# Side-chain swaps in a minibinder for a DUF1805 protein

The starting design was an 80-residue minibinder, modelled against a DUF1805 domain-containing protein from unclassified Candidatus Omnitrophota.

Target: MVLEHKMLKVGSKTVEAICFKIGAKNLIAIRGRRGYVMCGYLDIKTADKFNEAAVIVSGVSTISGMIKGRVFNLSSEAKKLGIYKNQPIRDVLKIIA

Starting design: SNSLSLFFLVIKIGGKTKAMAIFKVGKRFYIVLSTKPEDFKKMRKIFNSLFKELKEKNPKEVEKILKKISKKNGWIFLKV

Predicted structure:
């Protein structure tokens, strides 16, 4: 069941966010042109194998909560974009938009 | 004038990694899922190559195409 879908403005660019229920927890993802932010369902090791610029925020249940969060972990490709642990997600969105 | 959005995700559920594509076509949502995570790049290549065509189709037409591609590749098609 889709709980929320929205387009988010980041300056003159946009990112796309989705939240839907899967099992006991929500799957939350925000996709930009250069990478994406995801909840704890993300398989970071496999994302690394596929050279994905992927960022994890843990402990969030809504898109708003994710935006207010900080980087918990990230892939090698995300590090190459200048993203780092504990960075505010609002700054990450500027990078990936 | 149908909006088309497409997410490609690598997720882990119950200790098993899956490749997932999520489609938003108008107000409809569809999922194509592979239990083989190595299909991720194949899934992305196929659906990115079809993006322009799918964008011009209504949800029922997209559903038929996704079902056909899923069957061909051994992937699971889900309506959300």
């Amino acid at each position: 069941m889709v709980l929320e879908h929205k387009m988010l403005k980041v300056g003159s660019k946009t990112v796309e966010a989705i939240c839907f229920k899967i099992g006991a927890k929500n799957l939350i993802a925000i996709r930009g042109r250069r990478g994406y932010v995801m909840c704890g369902y993300l398989d970071i090791k496999t994302a690394d194998k596929f050279n994905e610029a992927a960022v994890i925020v843990s402990g969030v249940s809504t898109i708003s909560g994710m935006i207010k969060g900080r980087v918990f972990n990230l892939s090698s490709e995300a590090k190459k974009l200048g993203i780092y642990k504990n960075q505010p997600i609002r700054d990450v969105l500027k990078i990936i938009a | 004038s149908n909006s088309l959005s497409l997410f490609f995700l690598v997720i882990k559920i119950g200790g098993k990694t899956k490749a997932m594509a999520i489609f938003k076509v108008g107000k409809r949502f569809y999922i194509v899922l592979s239990t083989k995570p190595e299909d991720f790049k194949k899934m992305r290549k196929i659906f990115n190559s079809l993006f322009k065509e799918l964008k011009e189709k209504n949800p029922k037409e997209v559903e038929k195409i996704l079902k056909k591609i899923s069957k061909k590749n051994g992937w699971i098609f889900l309506k959300v």

The binder's first strand lay across the target's sheet and made backbone hydrogen bonds to target R31, Y41 and D43. Its second and third strands covered the area around target H5 and F20, and its first helix met target F50 and E52. All structures and outcomes here were computed, not measured.

## V10→P

The V10→P swap was predicted to help, and this became the working design. In the binder's first strand, valine had touched target T46 and F50. Proline gave up F50 but settled against target L42, T46 and A47, keeping the backbone hydrogen bond with D43. Its compact, rigid ring probably suited this nook.

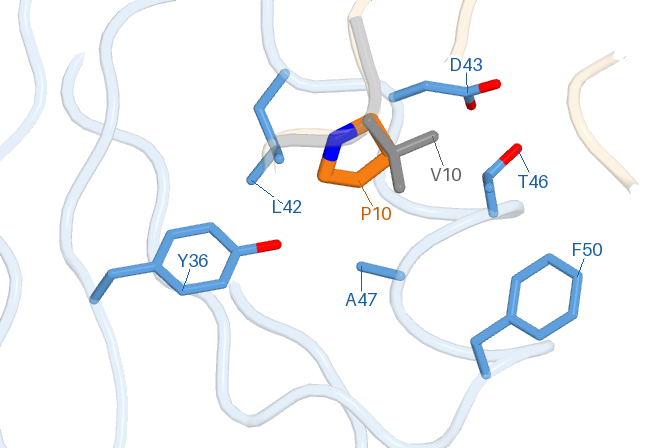
V10→P beside target L42, D43, T46 and A47, with the old side chain gray, the new one orange and target residues blue. Each close-up shows one of several predicted models, with close polar atoms joined by dashes; a bond that most other predictions lack is treated as absent in the text.

## F29→V

With F29→V, modelled binding got worse, and the swap was dropped. From the binder's third strand, phenylalanine had spanned target V2, H5 and I18, whereas valine reached only V2. The smaller side chain probably left this patch poorly covered, although binder K24 picked up I18.

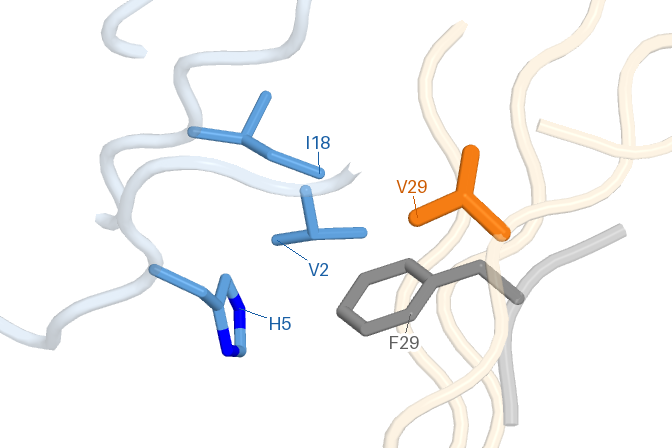
F29→V with target V2, H5 and I18.

## K41→R

Predicted binding held steady with K41→R, so lysine stayed. Both side chains leaned on target F50 from the binder's first helix, and either long aliphatic stem could apparently serve.

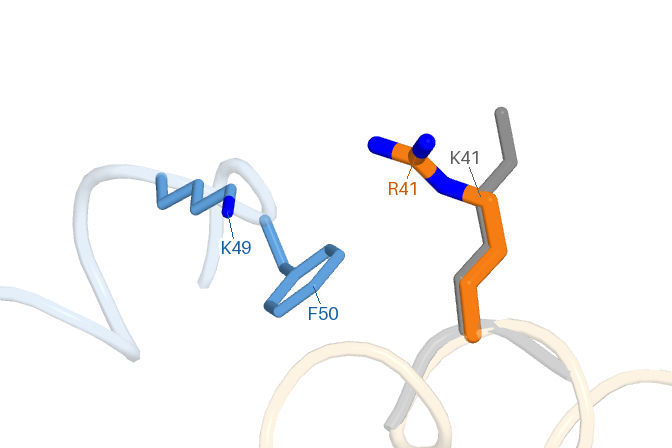
K41→R with target K49 and F50.

## F7→Y

The design carrying F7→Y was expected to fall far short of the working design and was set aside. The first-strand phenylalanine had rested on target E16, I18, A29 and R31. Tyrosine gained a hydrogen bond to E16 but lost A29. Accommodating its polar hydroxyl may have pulled the ring from its seat.

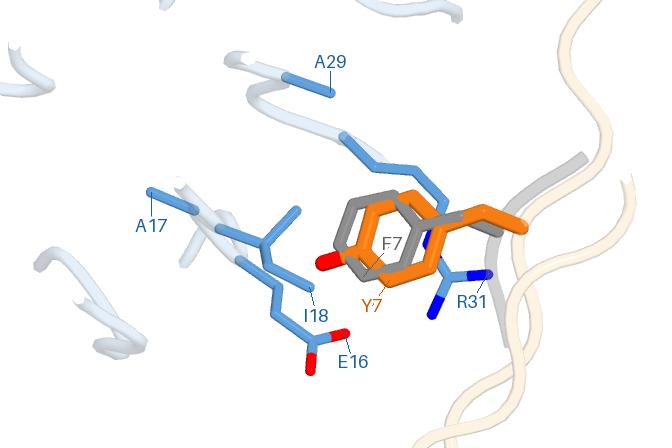
F7→Y with target E16, I18, A29 and R31.

## P10→K

Against the working design, P10→K was predicted to make a far poorer binder, so proline remained. Proline had fitted against target L42, T46 and A47, but with lysine the complex could not be modelled reliably. A long, charged chain plausibly did not suit that small, largely nonpolar site.

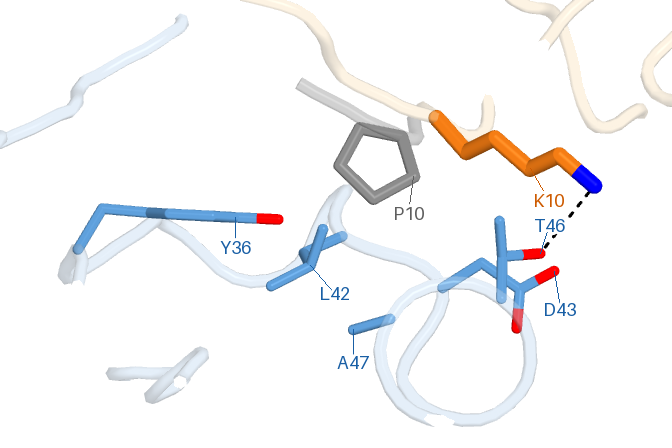
P10→K with target L42, D43, T46 and A47.

## L9→V + F40→R

There was reason to expect much weaker binding from L9→V + F40→R, and neither swap was kept. Binder L9 had lain on target A29, Y36 and M38, and binder F40, in the helix, on F50 and E52. The new design had no dependable placement on the target. Shortening the leucine, replacing the ring with a charge, or both could have been responsible.

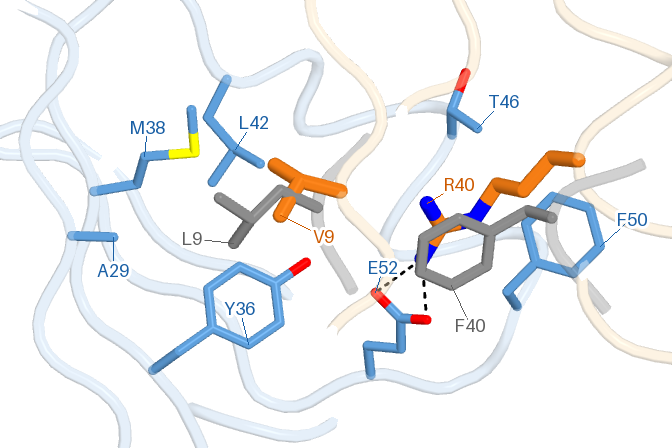
L9→V + F40→R with target A29, Y36, M38, F50 and E52.

## I11→V

The I11→V swap seemed to do nothing to computed binding, and isoleucine was retained. Valine still reached target M38 from the first strand, suggesting that the extra carbon mattered little.

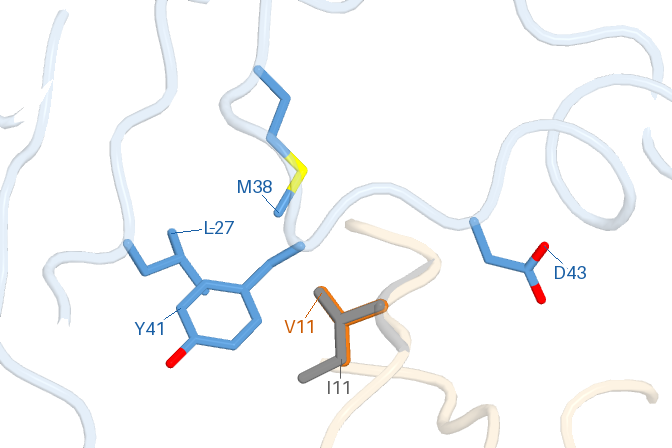
I11→V with target L27, M38, Y41 and D43.

## T17→P

When it came to T17→P, predicted binding got better, and the swap joined the working design. In the binder's second strand, threonine had hydrogen-bonded to target D43 and touched T46, while proline only grazed them. Binder P10, however, gained contact with target Y36. Stiffening the backbone may have helped seat the neighbouring strand, though the contacts did not settle the cause.

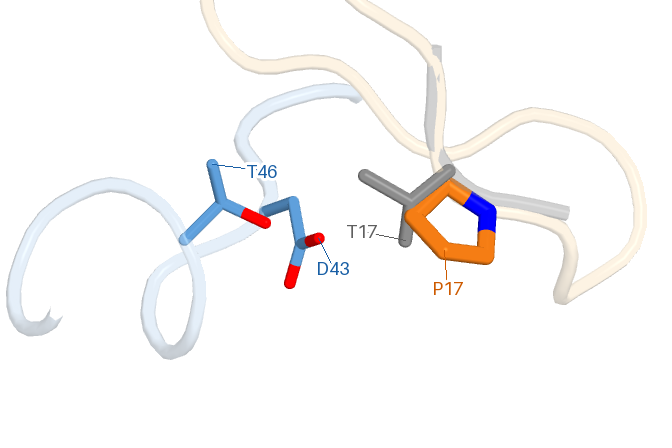
T17→P with target D43 and T46.

## R44→K + V80→A

With R44→K + V80→A, modelled binding improved, and both swaps were carried forward. Lysine preserved the salt bridge from the binder's helix to target E52. At the binder's C-terminus, alanine largely withdrew from target M1 and V2, which valine had touched. These contacts did not explain the gain, and neither swap could be credited alone.

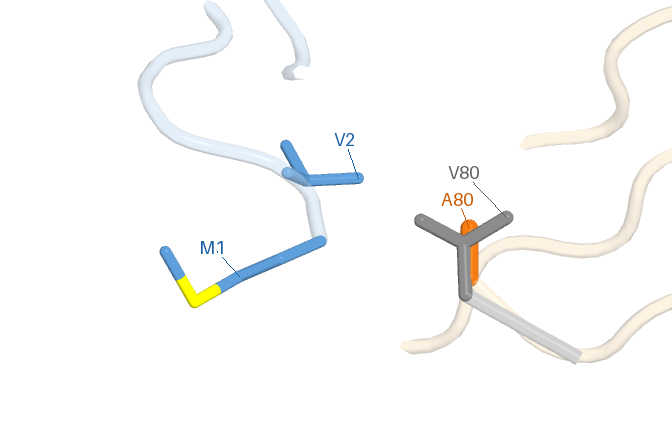
V80→A with target M1 and V2.

## A80→M

With A80→M included, the binder was expected to track the working design closely, so alanine stayed. Methionine reached target M1, V2 and F20, where alanine had made little contact. Extra nonpolar contact from a potentially mobile chain end apparently counted for little.

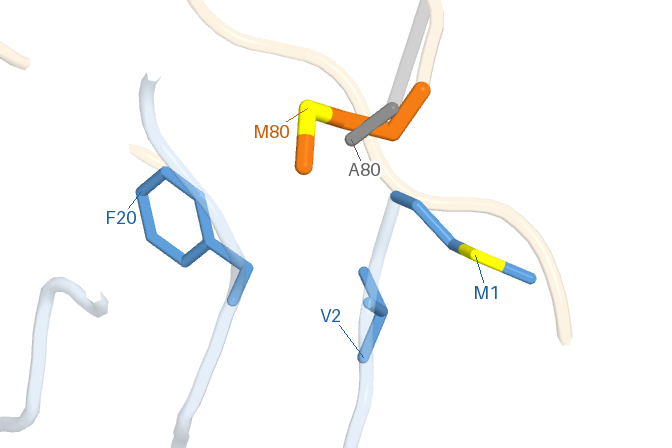
A80→M with target M1, V2 and F20.

## I11→V

Against the updated working design, I11→V was predicted to leave binding essentially unchanged and was not adopted. Valine again took over isoleucine's contact with target M38. Binder K12 lost its contact with target D43 at no evident cost.

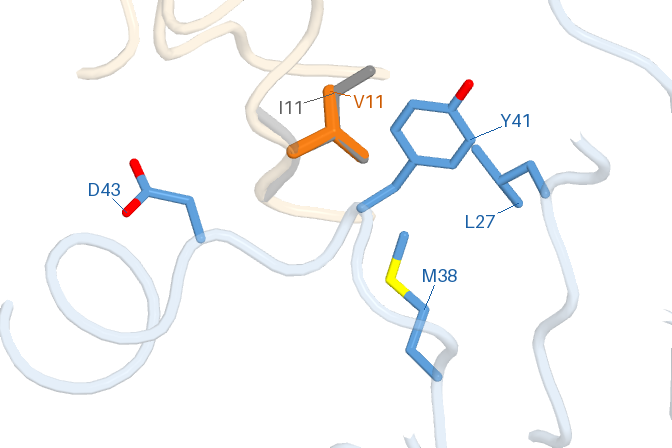
I11→V with target L27, M38, Y41 and D43.

## I22→Y + F40→K

Weaker binding was expected from I22→Y + F40→K, and the pair was dropped. At binder position 22, in the second strand, tyrosine kept isoleucine's contact with target F20, added I18 and hydrogen-bonded to H5. Lysine at binder position 40 stayed on target F50 and formed a salt bridge with E52.

Meanwhile, binder L9 lost target Y36 and M38, and binder F29 lost I18. The new polar bonds may have come at the expense of nonpolar fit, but the two swaps' effects could not be separated.

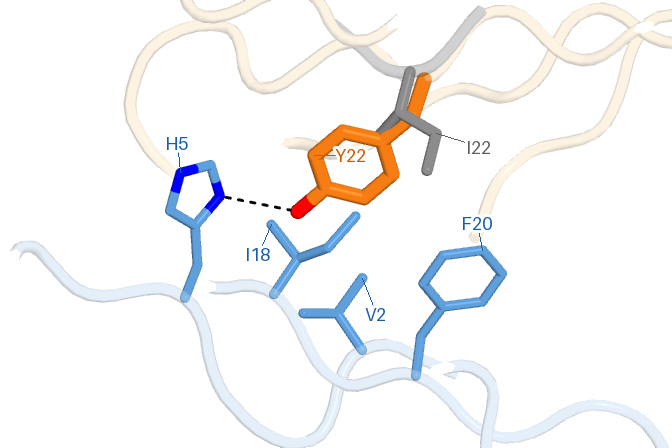
I22→Y with target V2, H5, I18 and F20.

## F7→W + I11→V

The F7→W + I11→V pair seemed to make no difference to predicted binding and was not kept. Tryptophan retained phenylalanine's contacts with target E16, I18, A29 and R31, and valine still met M38. The site evidently had room for a larger ring. Binder L9 lost target A29 here as it had with F7→Y, so tyrosine's poor result more likely reflected its hydroxyl or its own loss of A29.

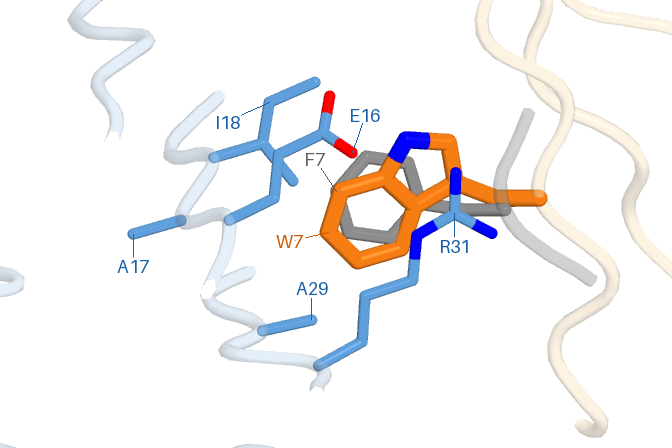
F7→W with target E16, I18, A29 and R31.

## S5→I

For S5→I, computed binding got far worse, so serine remained. Near the start of the binder's first strand, serine had hydrogen-bonded to target E16. Isoleucine touched E16 but could not make that bond, probably leaving nonpolar bulk against a charged group.

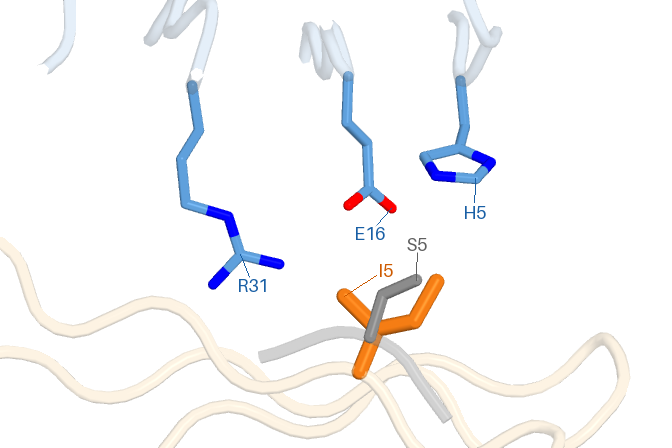
S5→I with target H5, E16 and R31.

## F7→W + F29→V

Modelled binding held steady with F7→W + F29→V, and the working design stood. Tryptophan kept phenylalanine's contacts and added target A17, while binder S5 gained a hydrogen bond to target R31. Valine touched target V2 and F20 but lost H5 and I18. Tryptophan may have offset the cost seen earlier for F29→V, although the working design had also changed since then.

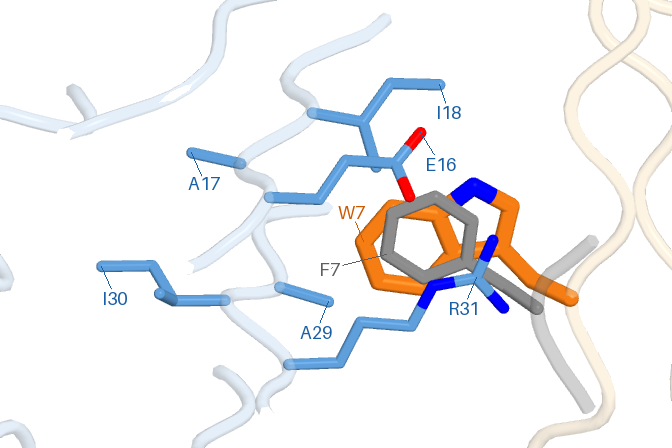
F7→W with target E16, A17, I18, A29 and R31.

## S5→V

With S5→V, the binder was expected to underperform the working design, and the swap was discarded. Valine touched target H5 and lacked serine's hydrogen bond to E16. The predicted loss was milder than with isoleucine, but both results pointed to a need for a small polar group.

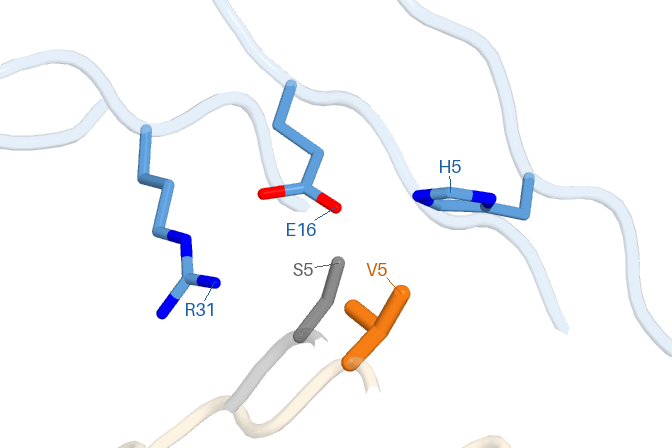
S5→V with target H5, E16 and R31.

## E38→D

Against the working design, E38→D was predicted to bind about equally well and was not adopted. In the binder's helix, glutamate had only brushed target F50. Aspartate rested on it and formed a salt bridge with target K49. Such a bridge may add little if water competes for both charges.

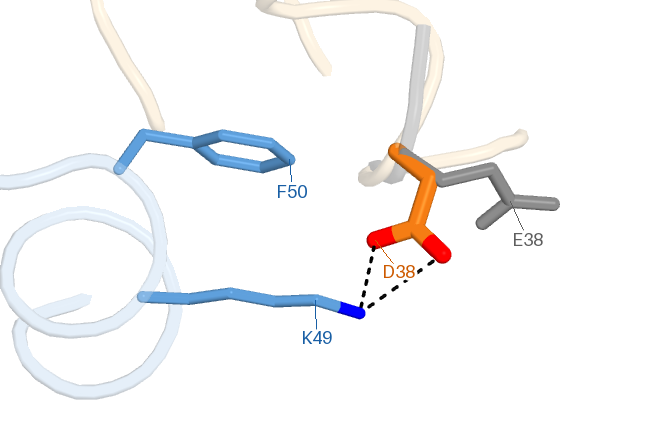
E38→D with target K49 and F50.

## The resulting design

The best design carried V10→P + T17→P + R44→K + V80→A. It was predicted to bind far better than the starting design, with a confidently modelled interface.

Final sequence: SNSLSLFFLPIKIGGKPKAMAIFKVGKRFYIVLSTKPEDFKKMKKIFNSLFKELKEKNPKEVEKILKKISKKNGWIFLKA

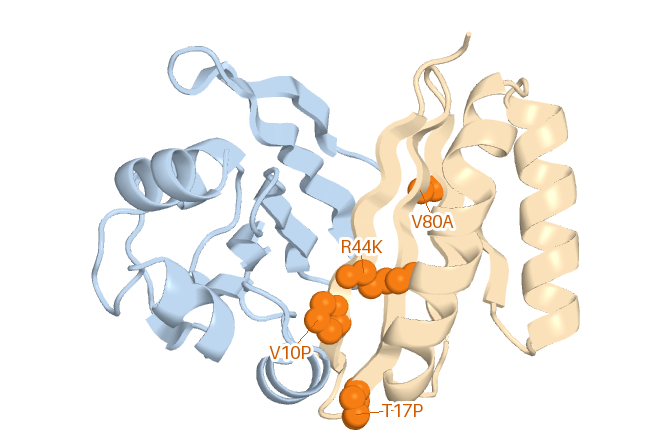
The final complex, with the target pale blue, the binder pale orange and side chains that differ from the start as orange spheres.

## What the target wants

The predictions favored a binder anchored by its first strand, with backbone hydrogen bonds to target R31, Y41 and D43. Along that strand, they favored serine at position 5 for target E16, phenylalanine at 7 over target I18 and A29, and proline at 10 against target L42, T46 and A47. Tryptophan was tolerated at 7 in paired swaps, and isoleucine or valine served at 11.

Elsewhere on the binder, they favored proline at 17 and an aromatic ring at 29, with K44 (facing target E52) and A80 supported as a pair. Binder L9, I22 and F40 supplied nonpolar contacts that looked worth keeping, though they were only swapped in pairs. The single swaps at binder positions 38, 41 and 80 made little difference.

The predictions argued against branched nonpolar residues at binder position 5, tyrosine at 7, lysine at 10 and valine alone at 29. An added hydrogen bond or salt bridge was not in itself enough to improve predicted binding.